# A nanobody against the helical face of a MADF protein

An aspartate sits on a helix of the target, a MADF domain-containing protein from butterflies (Papilionoidea), just where the first and second CDR loops of a nanobody come together to hydrogen-bond with it. Around it lies a mostly helical surface on which acids and lysines alternate with small hydrophobic patches.

Target sequence: MAKWSEDKTIKFVSEYVVHKCLWNFKNHLYKNKQARHSSYTAIKEAMDIPGLDVNAVITEIKNIRSTYSQEVKKINDSMKSGAGADSIYRPSVKWFDILHDVLRSVNLENRRRVIWYDFFLT

Starting nanobody: EVQLVESGGGVVQPGGSLRLSCVASRITVSTYSMAWYRQTPGNQRDWLATILSNGNTFYADSVKGRFTVSRDNAKNTVYLQMNSLRPEDTALYYCRDYFENYWGQGTLVTVSS

A model of the two together, with the target as the first chain:
Amino acid sequence: MAKWSEDKTIKFVSEYVVHKCLWNFKNHLYKNKQARHSSYTAIKEAMDIPGLDVNAVITEIKNIRSTYSQEVKKINDSMKSGAGADSIYRPSVKWFDILHDVLRSVNLENRRRVIWYDFFLT
Amino acid sequence: EVQLVESGGGVVQPGGSLRLSCVASRITVSTYSMAWYRQTPGNQRDWLATILSNGNTFYADSVKGRFTVSRDNAKNTVYLQMNSLRPEDTALYYCRDYFENYWGQGTLVTVSS
């Protein structure tokens, strides 16, 4: 698959975050296979990229979530070192904040750490 | 039911400016991200700009430096200030709510001499 532009990746993350069943474990459709498949199909259709199928959508979501988790870990590690606010890690991927905006509401452990990150950067 | 109502579209000459408004009901525009998209005939809706709950903004490269997204929480309204408009900016413009995934009806912007 060809490397996506930054704008396409932002678009992809924006389409992903509107499908709560794909990331909100408290959503009543989170374990519903039909709802999840419909959401993957909706993302595929919204992206309208030749050759993009549902399996590629699923793979890209996994990559996005893995990268997000790695960035959160870097933030948390930078806070544990006792460094001041000036040395707290700031993710460079622009889509991080879009995904972060929705995920902080559902992950209590990451939510507490992420609230500190938001505090230092606002 | 959530409603998003866009307004402010119209006909403008190249180099001109317009300000689009998106008034929301039954959701609060500051709770989750809000975004602007545009659509030309035969194409999918293209992302233009996002404003996060914390007020931070992001722009597509095609509009960076010319468009500004903002919001007025007291009026429950999101704005798109469009400057230095070009004929290729001619499109139907939509706002989108990322909380419940609602769209407005769109407002038409035509840039022609």

All structures and binding changes here come from prediction, not from measurement at the bench. Numbering is sequential along each chain and follows no antibody scheme.

That aspartate is target D101, and in the starting model the binder's S33, L52 and S53 gather around it. CDR3 lies against target S14, E15, V18 and K20, while the framework reaches target D7, I10, K11 and D48. Each design makes one mutation in the running best, which at first is the starting nanobody.

## The CDR2 flank and CDR3

Introduced into the running best, Y59W produces no net change in predicted binding. The tyrosine, on the flank of CDR2, only grazes target D7, and the larger tryptophan does no more. Binder Y98 loses its packing against target V18, at no evident cost. The tyrosine stays.

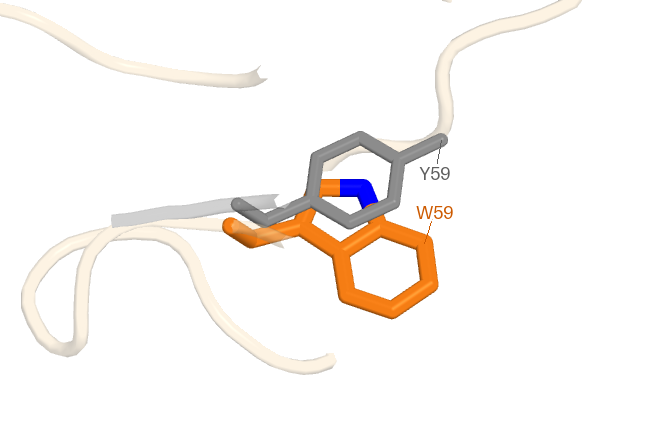
Y59W, with the old side chain in gray and the new one in orange; target residues, blue in the close-ups, are too distant to be drawn here. Throughout, dashed lines are the polar contacts of just the one model drawn; the discussion ignores those that don't recur across predictions.

With N101D, the binder is predicted to hold the target far less tightly. This CDR3 side chain rests on target V18 as either amide or acid, so a plausible cost is a full charge placed against a hydrophobic surface. The framework contacts shift too: binder Q44 gains a hydrogen bond to the backbone of target E45, and binder R45 loses its backbone hydrogen bond to target K11.

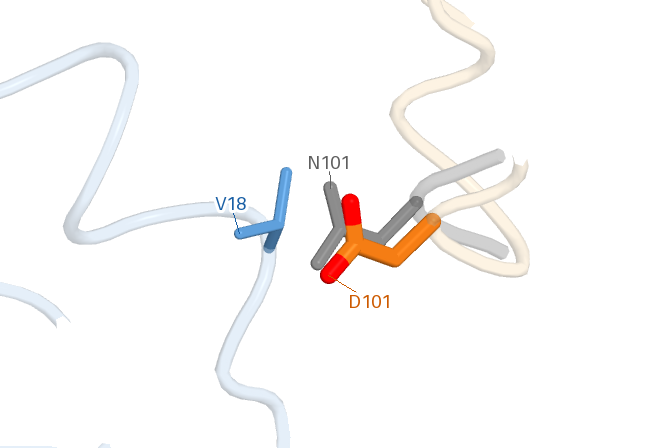
The binder's N101D beside target V18.

## Around the target's D101

S53V may render the binder much less potent than the running best, according to the model. The CDR2 serine hydrogen-bonds to target D101 and R104, whereas valine merely leans on D101. With no hydroxyl, it probably leaves these charged groups short of a polar partner.

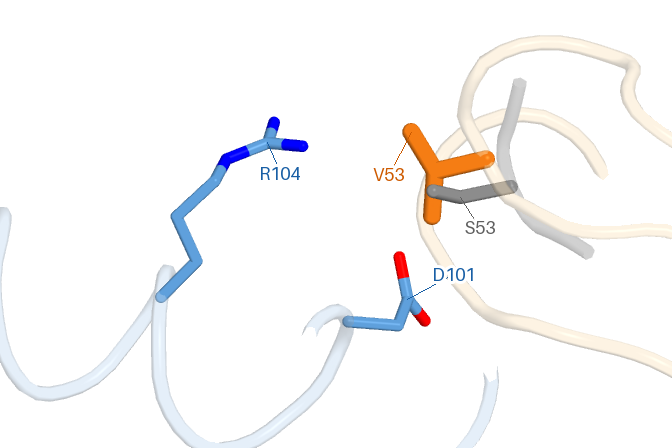
S53V with target D101 and R104.

The predicted verdict on S53N is a large setback. The serine's bonds to target D101 and R104 give way to a complex that cannot be placed reliably, so there are no new contacts to read. Asparagine can both donate and accept hydrogen bonds, which suggests that polarity is not enough and that serine's short reach matters.

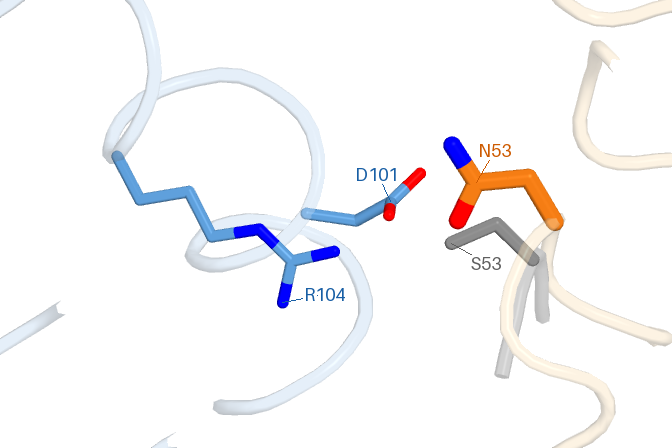
S53N with target D101 and R104.

Made in the running best, S33A leaves computed binding about where it was. This CDR1 residue loses its side-chain hydrogen bond to target D101 but keeps the backbone one, and binder F58 picks up a contact with target I98. The hydroxyl seems dispensable here, unlike that of binder S53, but removing it brings no advantage and the serine is retained.

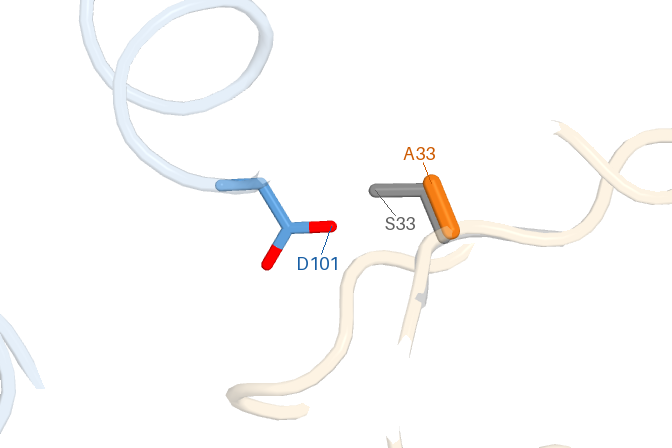
S33A next to target D101.

## CDR2 and CDR3 against the helices

With Y59R, the modelled binder appears to bind just as tightly. An arginine near target D7 could in principle form a salt bridge, but it only brushes the acid, as tyrosine does. Binder W47 gains a contact with that same aspartate. Position 59 looks too peripheral to matter much, and the running best is unchanged.

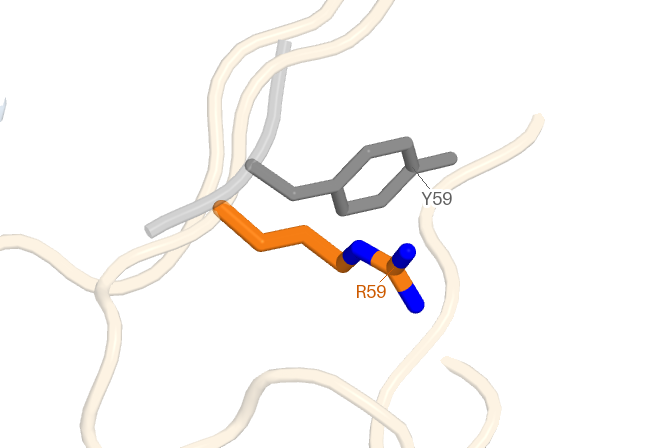
Y59R, with no target residue near enough to be drawn.

L52I is predicted to make the binder more potent, and it becomes the running best. Both isomers lie against target D97, I98 and D101, and binder S33 actually loses its backbone hydrogen bond to target D101, so the contacts do not explain the gain. Branching at the beta carbon may fit the helix surface better or steady this part of CDR2.

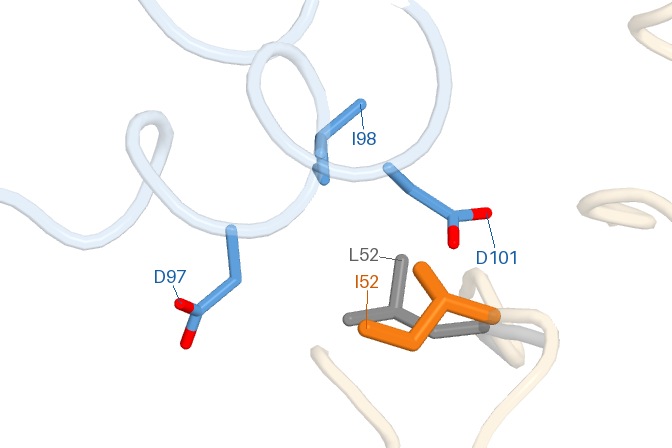
L52I against target D97, I98 and D101.

For R96K, the prediction is a large setback. The CDR3 arginine forms a salt bridge with target E15 and lies against target V18, while the lysine variant has no dependable docking. Since the positive charge is preserved, I infer that the site needs arginine's length or its flat guanidinium group, which pairs well with a carboxylate.

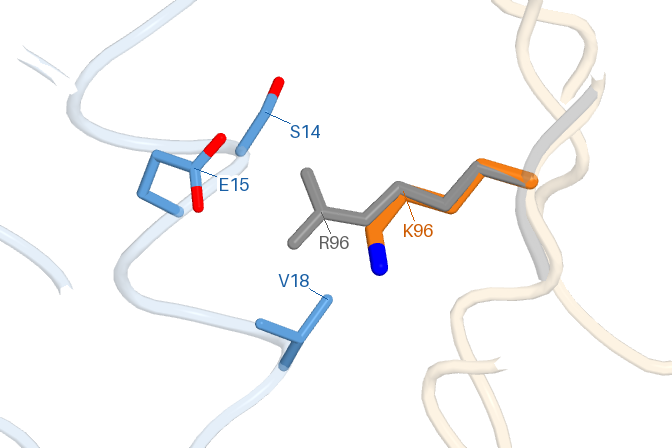
R96K, laid onto the earlier design's pose, with target S14, E15 and V18.

Introduced into the running best, N101W produces a large loss in predicted binding. The binder's asparagine sits against target V18, and with tryptophan the arrangement of the complex becomes uncertain. A valine might seem to invite a hydrophobic partner, but there may be no room for an indole.

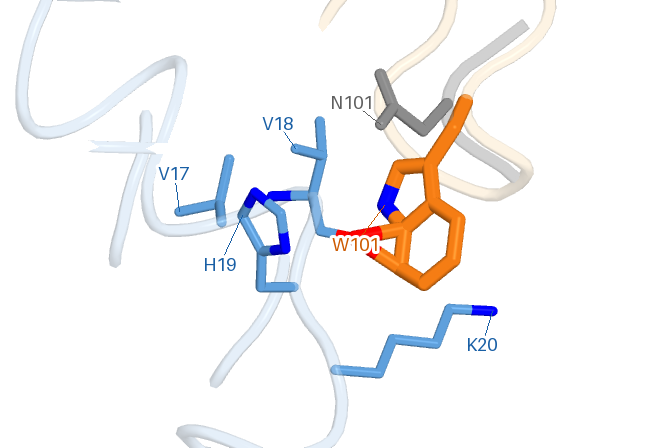
The binder's N101W with target V17, V18, H19 and K20.

With S53D, the binder is expected to bind far less tightly. In the running best, the serine hydrogen-bonds to target D101 through backbone and side chain. Aspartate gives up those bonds and gains a salt bridge to target R104, but brings its negative charge close to target D101. Binder R45 also loses its backbone bond to target K11. Repulsion and lost hydrogen bonding probably outweigh the new ion pair.

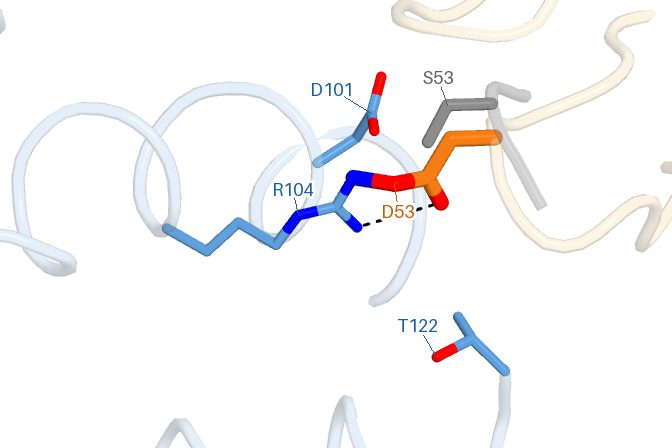
S53D with target D101, R104 and T122.

Y98R may leave the binder much less potent, as modelled. This CDR3 tyrosine hydrogen-bonds to target S14 and spreads across S14, V17 and V18; with arginine, no trustworthy binding mode emerges. A ring bearing a hydroxyl suits a patch of valines beside a serine, and a flexible cation is presumably a poor substitute.

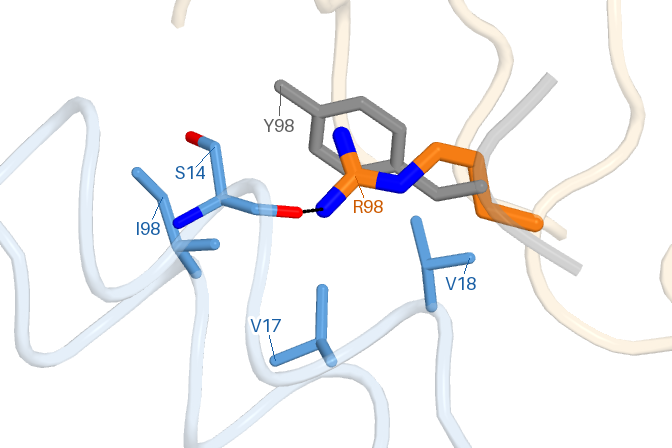
The binder's Y98R with target S14, V17, V18 and I98.

F58W amounts to a predicted setback. In the running best, this CDR2 phenylalanine rests on target D97. Tryptophan contacts target K94 instead, and binder T50 comes against target I98. The bigger ring may be unable to settle where the smaller one does, and the new contacts apparently do not compensate.

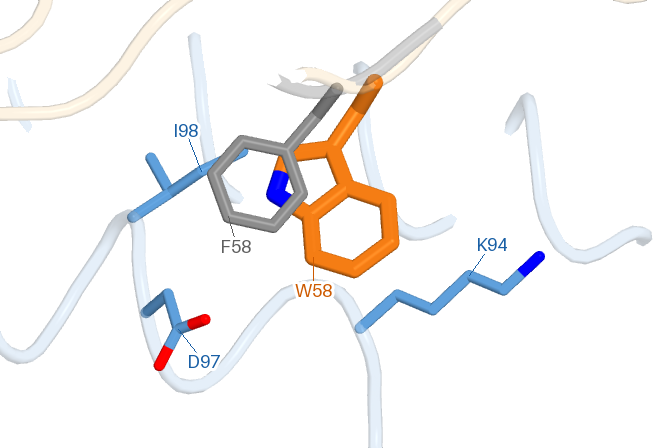
F58W with target K94, D97 and I98.

Placed in the running best, I52Q causes a steep drop in computed binding. Isoleucine covers target D97, I98 and D101, whereas the glutamine variant cannot be positioned with confidence. Despite the acids nearby, this spot seems to call for nonpolar packing, probably against target I98 and the carbon atoms of the aspartates.

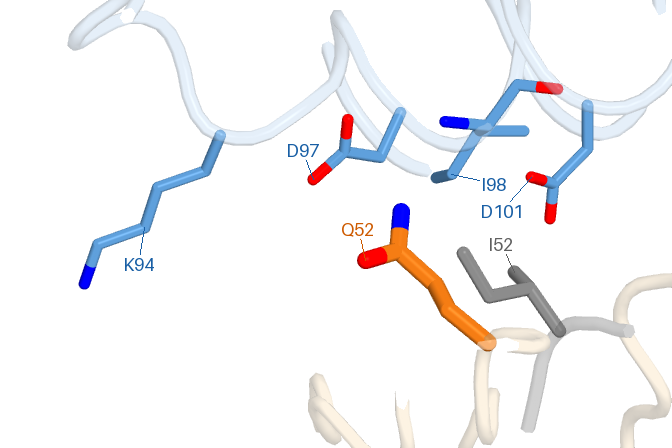
I52Q with target K94, D97, I98 and D101.

With I52Y, the binder appears in the model to bind far less tightly. The isoleucine's fit against target D97, I98 and D101 is again replaced by an uncertain complex. Tyrosine offers plenty of nonpolar surface, so taken with glutamine it points to a need for a compact aliphatic shape.

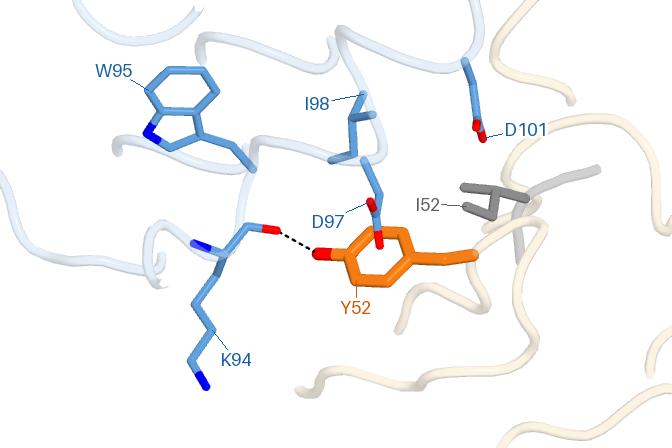
I52Y with target K94, W95, D97, I98 and D101.

N101F is predicted to render the binder far less potent than the running best. The asparagine touches target V18, but the phenylalanine variant yields no placement firm enough to interpret. Aspartate, tryptophan and phenylalanine all fare badly at this binder position, which suggests that it needs something both small and uncharged.

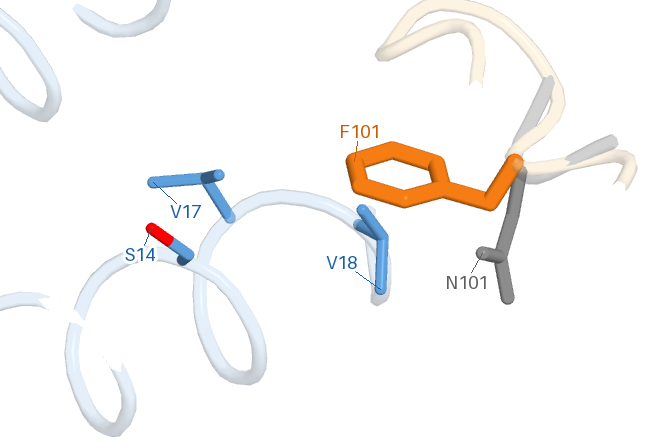
The binder's N101F, laid onto the earlier design's pose, with target S14, V17 and V18.

## The CDR1 rim and the patch beside target K94

Y32V comes out as a predicted improvement and joins L52I in the running best. The CDR1 tyrosine lies against target V102 in the starting model, but by this stage it has no consistent target contact, and valine only skims target D101. The contacts therefore offer little explanation. A smaller, beta-branched residue might help the loop present the neighbouring S33.

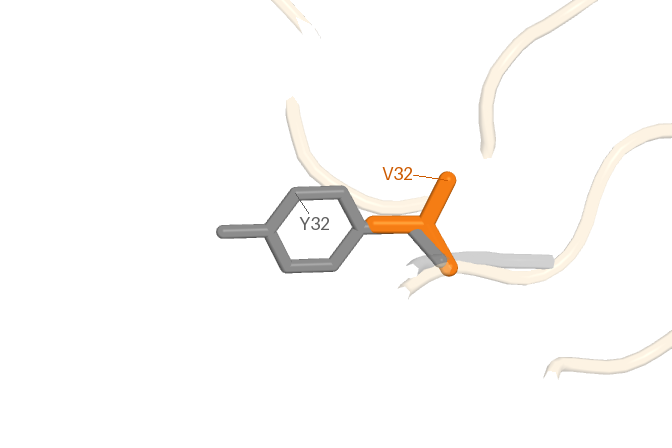
Y32V, with no target residue near enough to be drawn.

Introduced into the running best, F58L produces a gain in predicted binding and is kept. Phenylalanine at this point contacts target D97 and I98, while leucine lies against target K94 and I98. Binder N56 gains a hydrogen bond to target D97 and binder W47 gains packing against target K11, although binder S53 loses its backbone bond to target D101. Leucine may preserve the hydrophobic contact while freeing D97 for a polar partner. Reaching K94 is unlikely to be the whole reason, because tryptophan does that too.

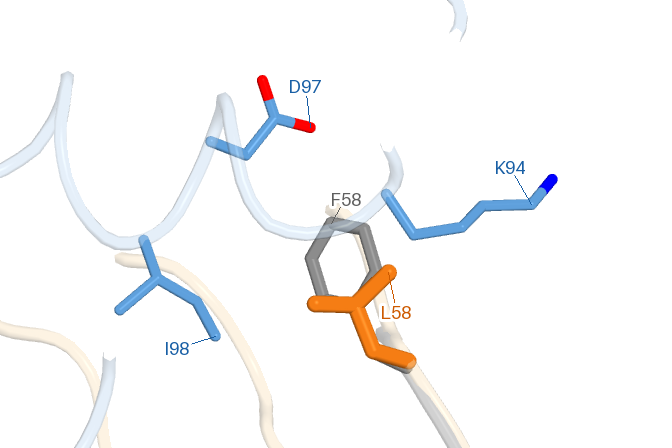
F58L with target K94, D97 and I98.

## The interface as a whole

The best design overall is Y32V+L52I+F58L. It is predicted to bind far better than the starting nanobody, and its interface is modelled with confidence.

Final nanobody: EVQLVESGGGVVQPGGSLRLSCVASRITVSTVSMAWYRQTPGNQRDWLATIISNGNTLYADSVKGRFTVSRDNAKNTVYLQMNSLRPEDTALYYCRDYFENYWGQGTLVTVSS

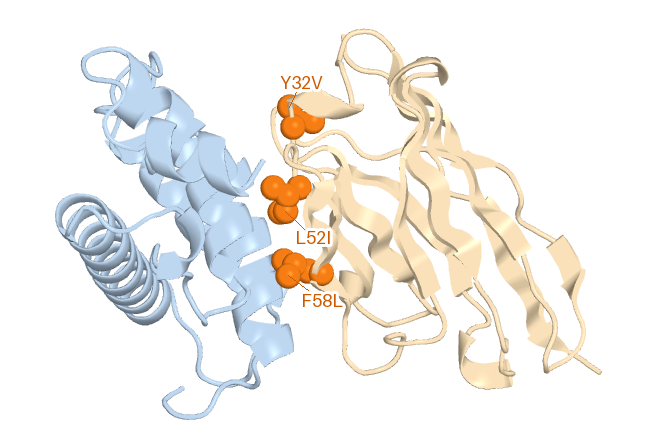
The final complex, with the target in pale blue, the binder in pale orange and the side chains of Y32V+L52I+F58L as orange spheres.

Along the target's stretch from K94 to R104, the predictions favor medium-sized aliphatic side chains next to small polar ones. Binder position 52 does best with isoleucine and position 58 with leucine, each against target I98. Position 53 favors serine, which hydrogen-bonds to target D101 and R104, while binder N56 bonds to target D97. Binder S33 again bonds to target D101 through backbone and side chain in the final model, though its hydroxyl appears optional. Valine is preferred to tyrosine at binder position 32, and position 59 is indifferent to the changes tried.

On the helix carrying target V18, the predictions favor the original CDR3: arginine at 96 for target E15, tyrosine at 98 over target S14, V17 and V18, and a small, neutral asparagine at 101. Binder F99 and E100 engage target K20, and framework residues Q44, R45, W47 and D61 extend the interface, but their preferences are untested.

The changes to avoid, by these predictions, are large aromatics at binder positions 52, 58 and 101, acids at 53 and 101, and long polar or charged side chains in place of the packing residues at 52 and 98. Even a swap that preserves charge or polarity, such as R96K or S53N, can cost heavily in predicted binding, so this surface appears to select for shape as much as for chemistry.